# Reshaping a nanobody against a bacterial DNA-binding protein

The target is a DNA-binding protein from Burkholderiales, possibly one domain of a larger chain. The site is mostly helical, with a short loop alongside, and mixes aromatic and aliphatic side chains with polar and charged ones.

Target sequence: MTDDLARELNEQFVQQFGPILSSAELVKALGYSSMAAYRQAITRDTVPVPLFQIRNRRGRFALARDVAIWLSEQRRSATMGGSARSTNDAK

The binder is a 116-residue nanobody, numbered sequentially along its chain rather than by an antibody scheme.

Starting sequence: QVQLQESGGGLVQAGGSLRLSCAASGNTISNYYMGWYRQAPGKEREFVAGIFFFLTDYADSVKGRFTISRDNAKNTVYLQMNSLKPEDTAVYYCAALDLPLGKWYWGQGTQVTVSS

Predicted complex (target, then binder):
């Protein structure tokens, strides 16, 4: 993680939530419209960051660092100049 | 699908202020990454400011002078531009990113011209 944006985002996520994000936090941090949409993404294996389980805890978790890295990559996709492209197909 | 319409651009003297607005329609933007980008003639479009969830970020060239904000009730994002400089002259574009889909939506742009 040498990207300044990813580091800054990680610091903000950690300050707000700590180093590990729960499902409720991930719905918002990954930009899903609802918990149902997030759960569907889990079923379809389309969540863009690694998820893990914690012993004796319900639900799935992700590292704030992984979310920050992913989000920095998404933001940078538009700065590939005016050539950034919308897609017609969701995956 | 999201449609974006910028407004608030114009001609302003150096040191002055403008507030840009970006009204969104077609969907609620509360879960979108929203950004402002700008493009001067003959140059690449560049990032200015972004807002997502509780997060904001800014290009180094505008930190301390520009402030991005959103009003979810109006489905609108703003860019307050203070202490404007001639190098801020550009067409300013509002952009929305549907993060799960990886799809960008762009407005038509609004011209900002800063005279010395």
């Amino acid at each position: 993680m040498t990207d300044d944006l990813a580091r800054e985002l990680n610091e903000q996520f950690v300050q707000q939530f700590g180093p590990i994000l729960s499902s409720a936090e991930l719905v918002k941090a990954l930009g899903y419209s609802s918990m149902a949409a997030y759960r569907q993404a889990i079923t379809r294996d389309t969540v863009p960051v690694p998820l893990f389980q914690i012993r004796n805890r319900r639900g799935r978790f992700a590292l704030a660092r992984d979310v920050a890295i992913w989000l920095s990559e998404q933001r940078r996709s538009a700065t590939m100049g005016g050539s950034a492209r919308s897609t017609n197909d969701a995956k | 699908q999201v449609q974006l319409q910028e407004s608030g651009g114009g001609l302003v003297q150096a040191g002055g202020s403008l507030r840009l607005s970006c009204a969104a329609s077609g969907n609620t933007i509360s879960n979108y990454y929203m950004g402002w980008y700008r493009q001067a003639p003959g140059k690449e479009r560049e990032f200015v400011a972004g807002i997502f969830f509780f997060l904001t970020d800014y290009a180094d060239s505008v930190k301390g002078r520009f402030t991005i904000s959103r009003d979810n009730a109006k489905n609108t994002v703003y860019l307050q531009m203070n202490s404007l400089k001639p190098e801020d002259t550009a067409v300013y574009y509002c952009a929305a990113l549907d993060l799960p889909l990886g799809k960008w939506y762009w407005g038509q742009g609004t011209q900002v011209t800063v005279s010395s």

At the start, the binder's CDR2 lies against the target's L9, F13, F17 and A29. CDR1 reaches the target's G31–S33 loop and R75, while CDR3 touches that loop and the helix running from W70 to A78.

All structures here are computed, and each mutation's effect is inferred from the modelled interface rather than measured. Every mutant is built on, and compared with, the best design so far, called the template. Mutations always refer to the binder.

## 1. Y33E + W104K

Y33E + W104K, compared with the template, is predicted to reduce affinity sharply. The binder's Y33 in CDR1 rests against target R75, and its W104 in CDR3 covers target A78 and hydrogen-bonds to S77. Glutamate might seem a natural partner for arginine, but the mutant has no reliable binding pose. Trading two broad rings for charges probably sacrifices too much packing.

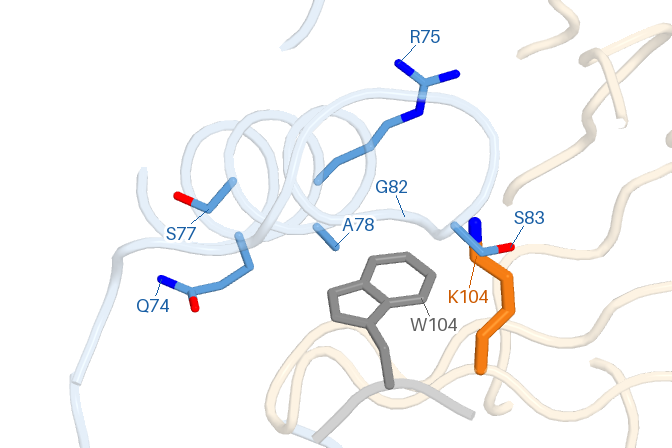
W104K near target S77 and A78, with the old side chain gray, the new one orange and target residues blue. Each close-up shows one of several predicted models, with close polar atoms joined by dashes; the discussion ignores those that don't recur across predictions.

## 2. F52Y + F54I

When F52Y + F54I is applied, predicted contact with the target weakens greatly. In CDR2, Y52 gains a hydrogen bond to the target's A29 backbone and trades packing on A29 and G31 for F13. The binder's F54 spans target Q12, F13, Q16 and F17, whereas I54 only grazes Q12. Binder N31 also loses its hydrogen bond to the target loop, and binder D57 nears the like-charged target E8. These costs apparently outweigh the new bond.

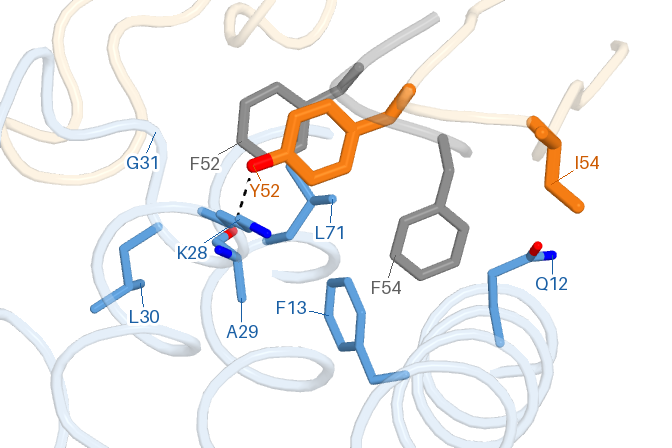
F52Y + F54I beside target Q12, F13, A29 and L71.

## 3. D57L + L99F

There is reason to expect that D57L + L99F makes binding much weaker. The binder's D57 in CDR2 forms a salt bridge with target R75, and its L99 in CDR3 nestles against target W70, L71 and Q74. Leucine cannot supply that charge, and phenylalanine may be too bulky. The model cannot place this mutant convincingly, so the two effects remain entangled.

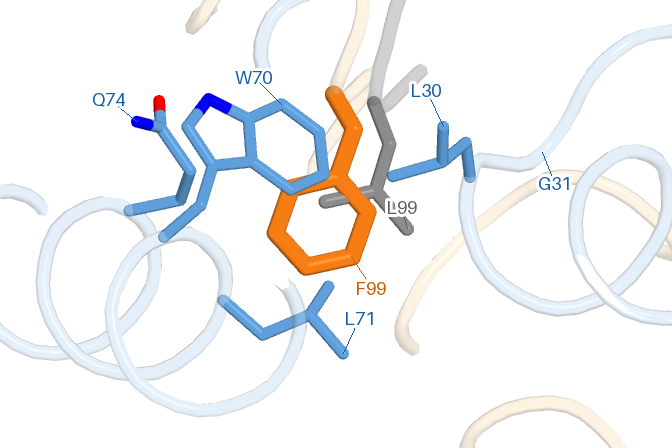
L99F beside target W70, L71 and Q74.

## 4. F53T + L99Y

F53T + L99Y is predicted to bind far less tightly than the template. The binder's F53 in CDR2 lies across target F17, K28 and A29, a surface that small, polar threonine probably cannot cover. Tyrosine meanwhile puts a ring where leucine meets target W70 and L71. No dependable pose emerges to show which matters more.

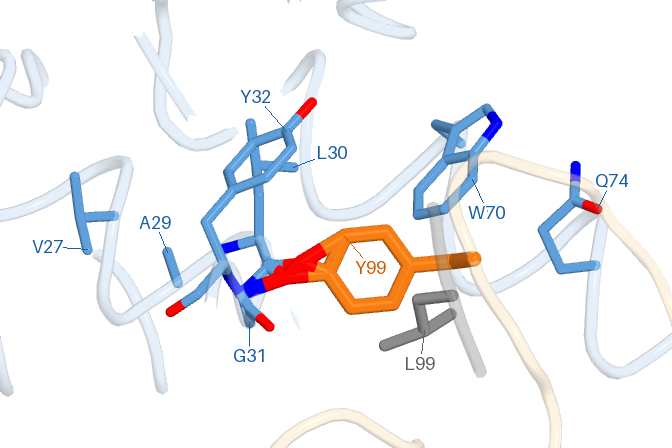
L99Y near target L30, G31, W70 and Q74.

## 5. F54I + W104H

With F54I + W104H applied, modelled contact weakens markedly. The binder's I54 retains target Q16 and F17 but gives up Q12 and F13. Its H104 still meets target A78, without the hydrogen bond to S77. Binder N31 again loses its bond to the loop, and additions elsewhere, including a salt bridge from framework K63 to target E8, do not compensate. Both mutants containing I54 cover less of its patch, suggesting that isoleucine lacks the reach.

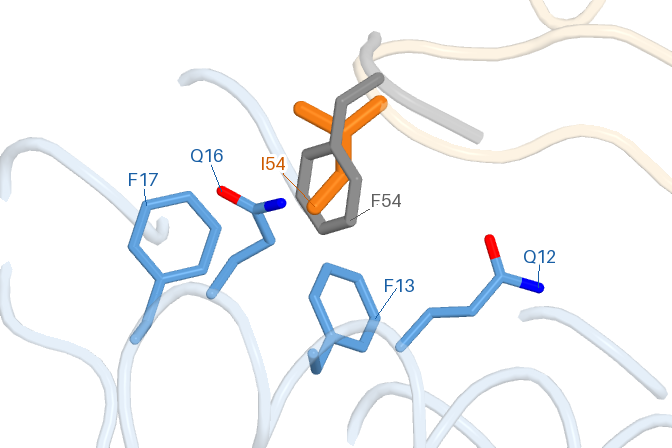
F54I against target Q12, F13, Q16 and F17.

## 6. Y33L + D57I

We can expect Y33L + D57I to make binding much weaker. Both binder positions face target R75, with Y33 offering a ring and D57 an opposite charge. The aliphatic replacements offer neither, plausibly leaving the arginine poorly accommodated, and the predicted complex becomes uncertain.

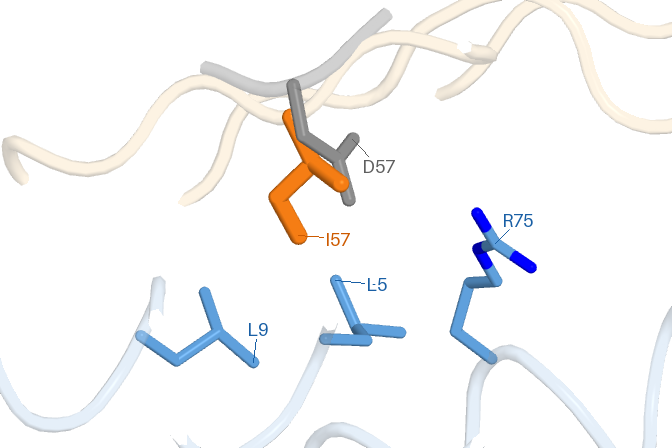
D57I near target L5, L9 and R75.

## 7. Y33M + L97D

Y33M + L97D, relative to the template, is predicted to cut affinity severely. Methionine removes the ring beside target R75, while aspartate puts a charge where the binder's L97 in CDR3 leans on target Q74. Shielding a carboxylate from water is costly without a partner, which may contribute, but there is no trustworthy pose to inspect.

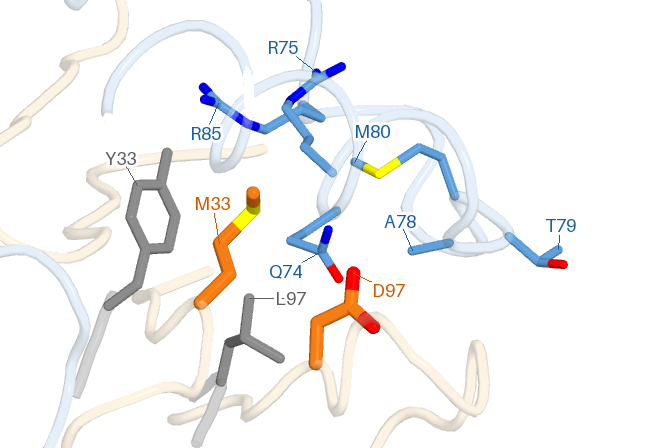
Y33M + L97D near target Q74, R75 and A78.

## 8. L97A + L101F

When L97A + L101F is applied, predicted contact falls away sharply, leaving no well-defined pose. Alanine removes most of the side chain that meets target Q74. The binder's L101 has no consistent target contact, although a ring there could alter how CDR3 folds. Lost packing and a distorted loop are both possible explanations.

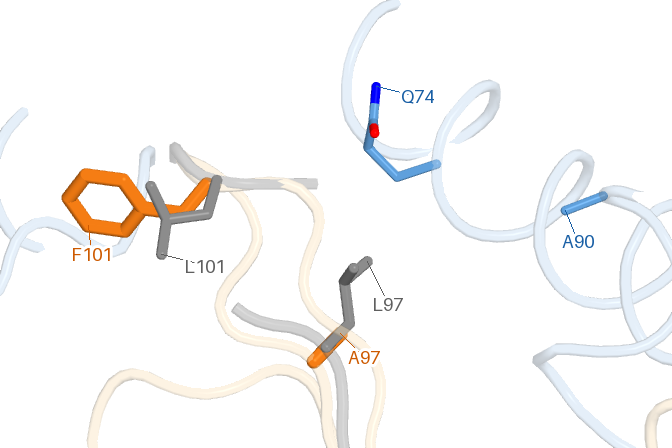
L97A + L101F with target Q74 and A90.

## 9. N31T + F54V

There is reason to expect far weaker binding from N31T + F54V. The binder's N31 in CDR1 hydrogen-bonds to the backbone of target G31 and touches Y32 and S33. Threonine may be too short to preserve that bond, and valine has even less reach toward target F13 and F17 than isoleucine. The model finds no convincing arrangement.

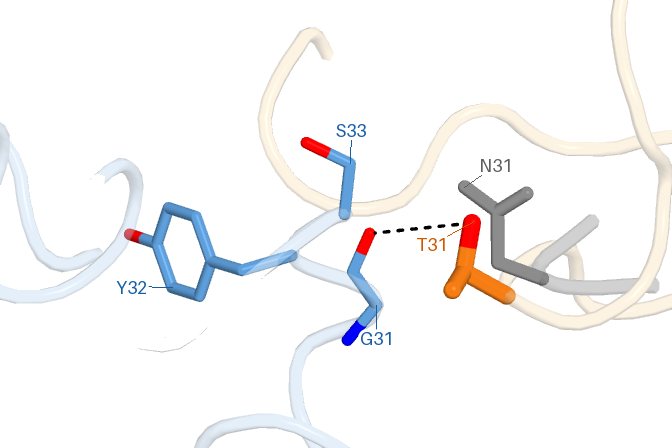
N31T beside target G31, Y32 and S33.

## 10. F53M + W104Q

F53M + W104Q, compared with the template, is predicted to reduce affinity. The binder's M53 keeps target F17 and K28 but loses A29. Its Q104 keeps target A78 but not the bond to S77, and its L97 shifts from target Q74 to A78. These flexible side chains seem to be only partial substitutes for the rings.

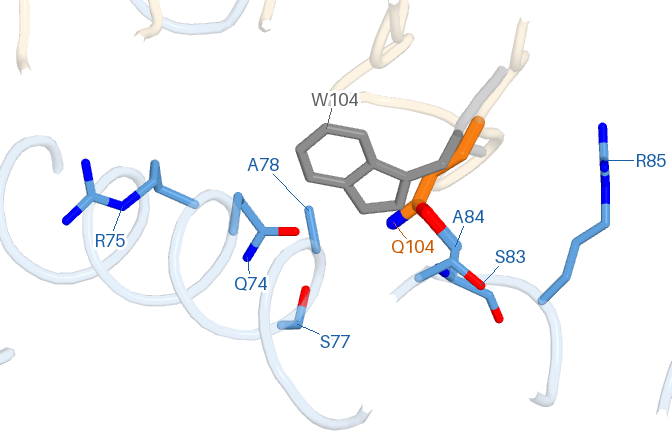
W104Q near target Q74, S77 and A78.

## 11. F52H + L101I

When F52H + L101I is applied, predicted contact with the target strengthens. The binder's H52 still packs against target A29 and L71 and now hydrogen-bonds to the backbones of K28 and A29. A compact polar ring plausibly suits this spot, where exposed backbone borders nonpolar surface.

Binder T56 also gains a backbone hydrogen bond with target Q12, binder K63 pairs with target E8, and binder L99 reaches target G31. I101 has no lasting target contact, so histidine is the likelier cause, although it is not tested alone. This mutant becomes the template.

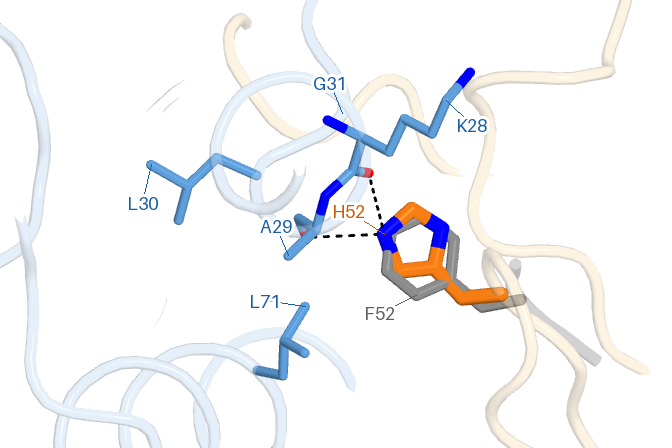
F52H beside target K28, A29 and L71.

## 12. F53L + L55F

We can expect F53L + L55F to make binding much weaker. The binder's L53 holds target K28 and A29 but no longer reaches F17. Its F55 touches the same target residues as leucine does: L9, Q12 and F13. Farther away, binder N31 loses its hold on the target's G31–S33 loop. Redistributing bulk within CDR2 may shift the whole binder.

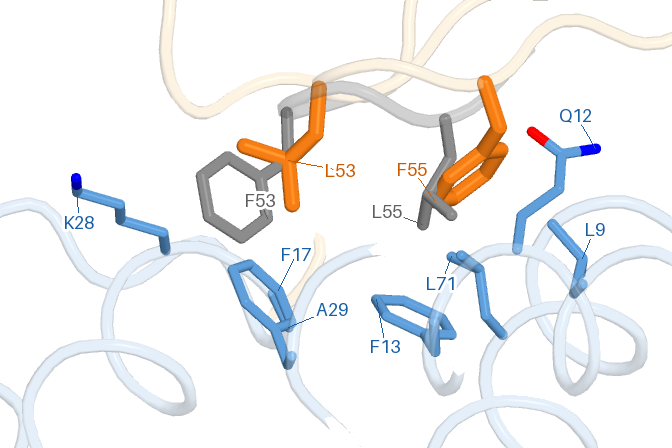
F53L + L55F near target L9, F13, F17 and K28.

## 13. Y33W + F54M

Y33W + F54M is predicted to enhance affinity over the template. The binder's W33 stays against target R75, and its larger ring may suit the arginine's flat, charged end. M54 preserves contact with target Q12, F13, Q16 and F17, probably because it is long and unbranched. Neighbouring binder F53 now also reaches target F13 and E25. Neither mutation can take sole credit, and both are carried into the new template.

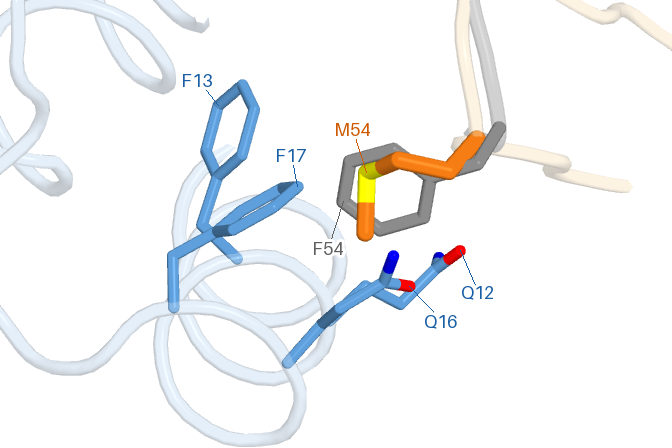
F54M against target Q12, F13, Q16 and F17.

## 14. F53W + L99Y

With F53W + L99Y applied, modelled contact weakens. The binder's W53 touches the same target residues as phenylalanine, so its extra size adds no partners. Y99 keeps target W70, L71 and Q74 but loses L30 and G31, both reached by leucine in this template. Binder H52 also loses target L71, and binder M54 loses target Q12, suggesting that the larger rings unsettle nearby packing.

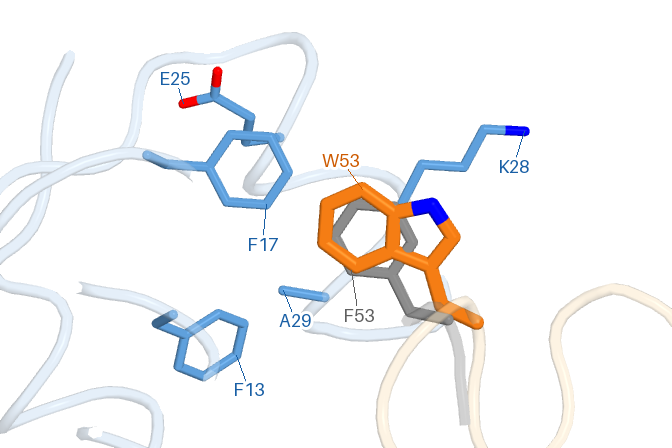
F53W near target F13, F17, E25, K28 and A29.

## 15. N31Y + L99I

There is reason to expect that N31Y + L99I makes binding far weaker. The binder's Y31 touches only target S33, forfeiting Y32 and the hydrogen bond to G31. Its I99 loses target Q74. CDR2 also loosens at target F13, E25 and L71, while framework residues gain contact around target A78 and T79. The binder may be tilting away from its main patch.

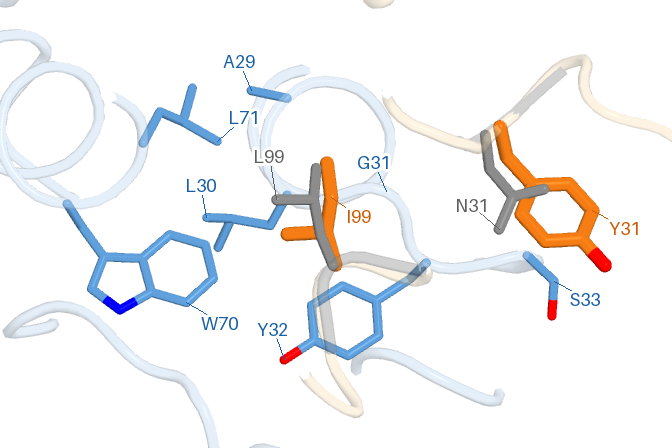
N31Y + L99I near target G31, Y32, S33 and W70.

## 16. L99Y + G102E

L99Y + G102E, compared with the template, is predicted to lower affinity greatly, with no reliable pose. Tyrosine again replaces the leucine between the target's loop and W70. The binder's G102 has no stable target contact, but glutamate adds charge and restricts the CDR3 backbone. Since L99Y retains a pose alongside F53W, G102E may add to the damage, though it is not isolated.

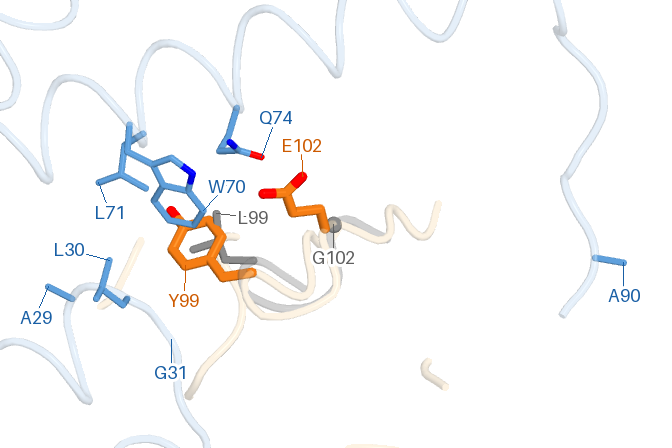
L99Y + G102E near target L30, G31, W70 and Q74.

## 17. I101L + G102R

When I101L + G102R is applied, predicted contact stays about the same. Binder position 101 still lacks a consistent target partner, and R102 only brushes target P48, W70 and Q74. Glycine is therefore apparently dispensable here, and the tolerance of leucine at 101 fits H52 driving the earlier gain. The template is retained.

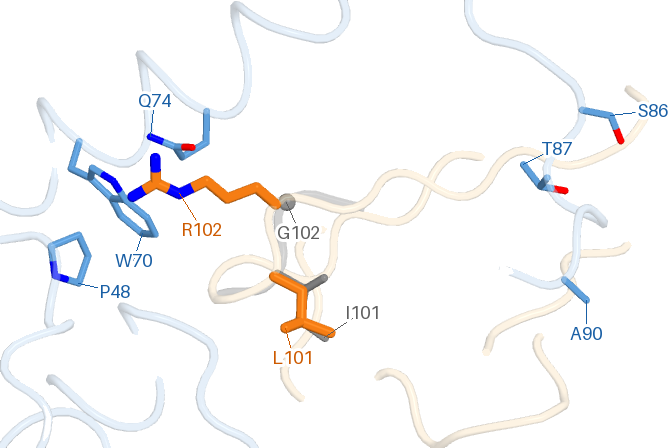
I101L + G102R near target P48, W70 and Q74.

## The resulting design

The best design is mutant 13, carrying Y33W + F52H + F54M + L101I. Its interface is modelled with confidence, and it is predicted to bind far better than the starting nanobody.

Final sequence: QVQLQESGGGLVQAGGSLRLSCAASGNTISNYWMGWYRQAPGKEREFVAGIHFMLTDYADSVKGRFTISRDNAKNTVYLQMNSLKPEDTAVYYCAALDLPIGKWYWGQGTQVTVSS

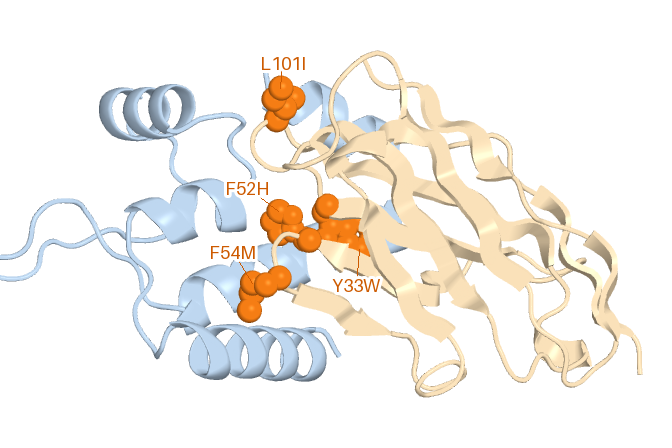
The whole final complex, with the target pale blue, the binder pale orange and side chains that differ from the start shown as orange spheres.

## What this target wants from a binder

The predictions favor an interface centred on CDR2. Binder position 52 suits a compact polar ring that can bond to the target's K28 and A29 backbone. F53, a long, flexible M54 and L55 then cover the nonpolar patch around target L9, F13 and F17.

Around that core, the predictions favor an aromatic residue at binder position 33 and an acid at 57, both facing target R75. They also favor keeping binder N31 bonded to the target loop, leucines at 97 and 99 against the target's W70–Q74 stretch, and W104 over target A78. Binder positions 101 and 102 contribute little direct contact.

Designs fare worse in the models with short, branched side chains at binder position 54, rings at 99, replacements for F53 or N31, or nonaromatic residues at 33. The same holds for removing the acid at 57 or the bulk at 97 and 104. Because every mutation is tested in a pair, these are inferred preferences rather than separately established effects.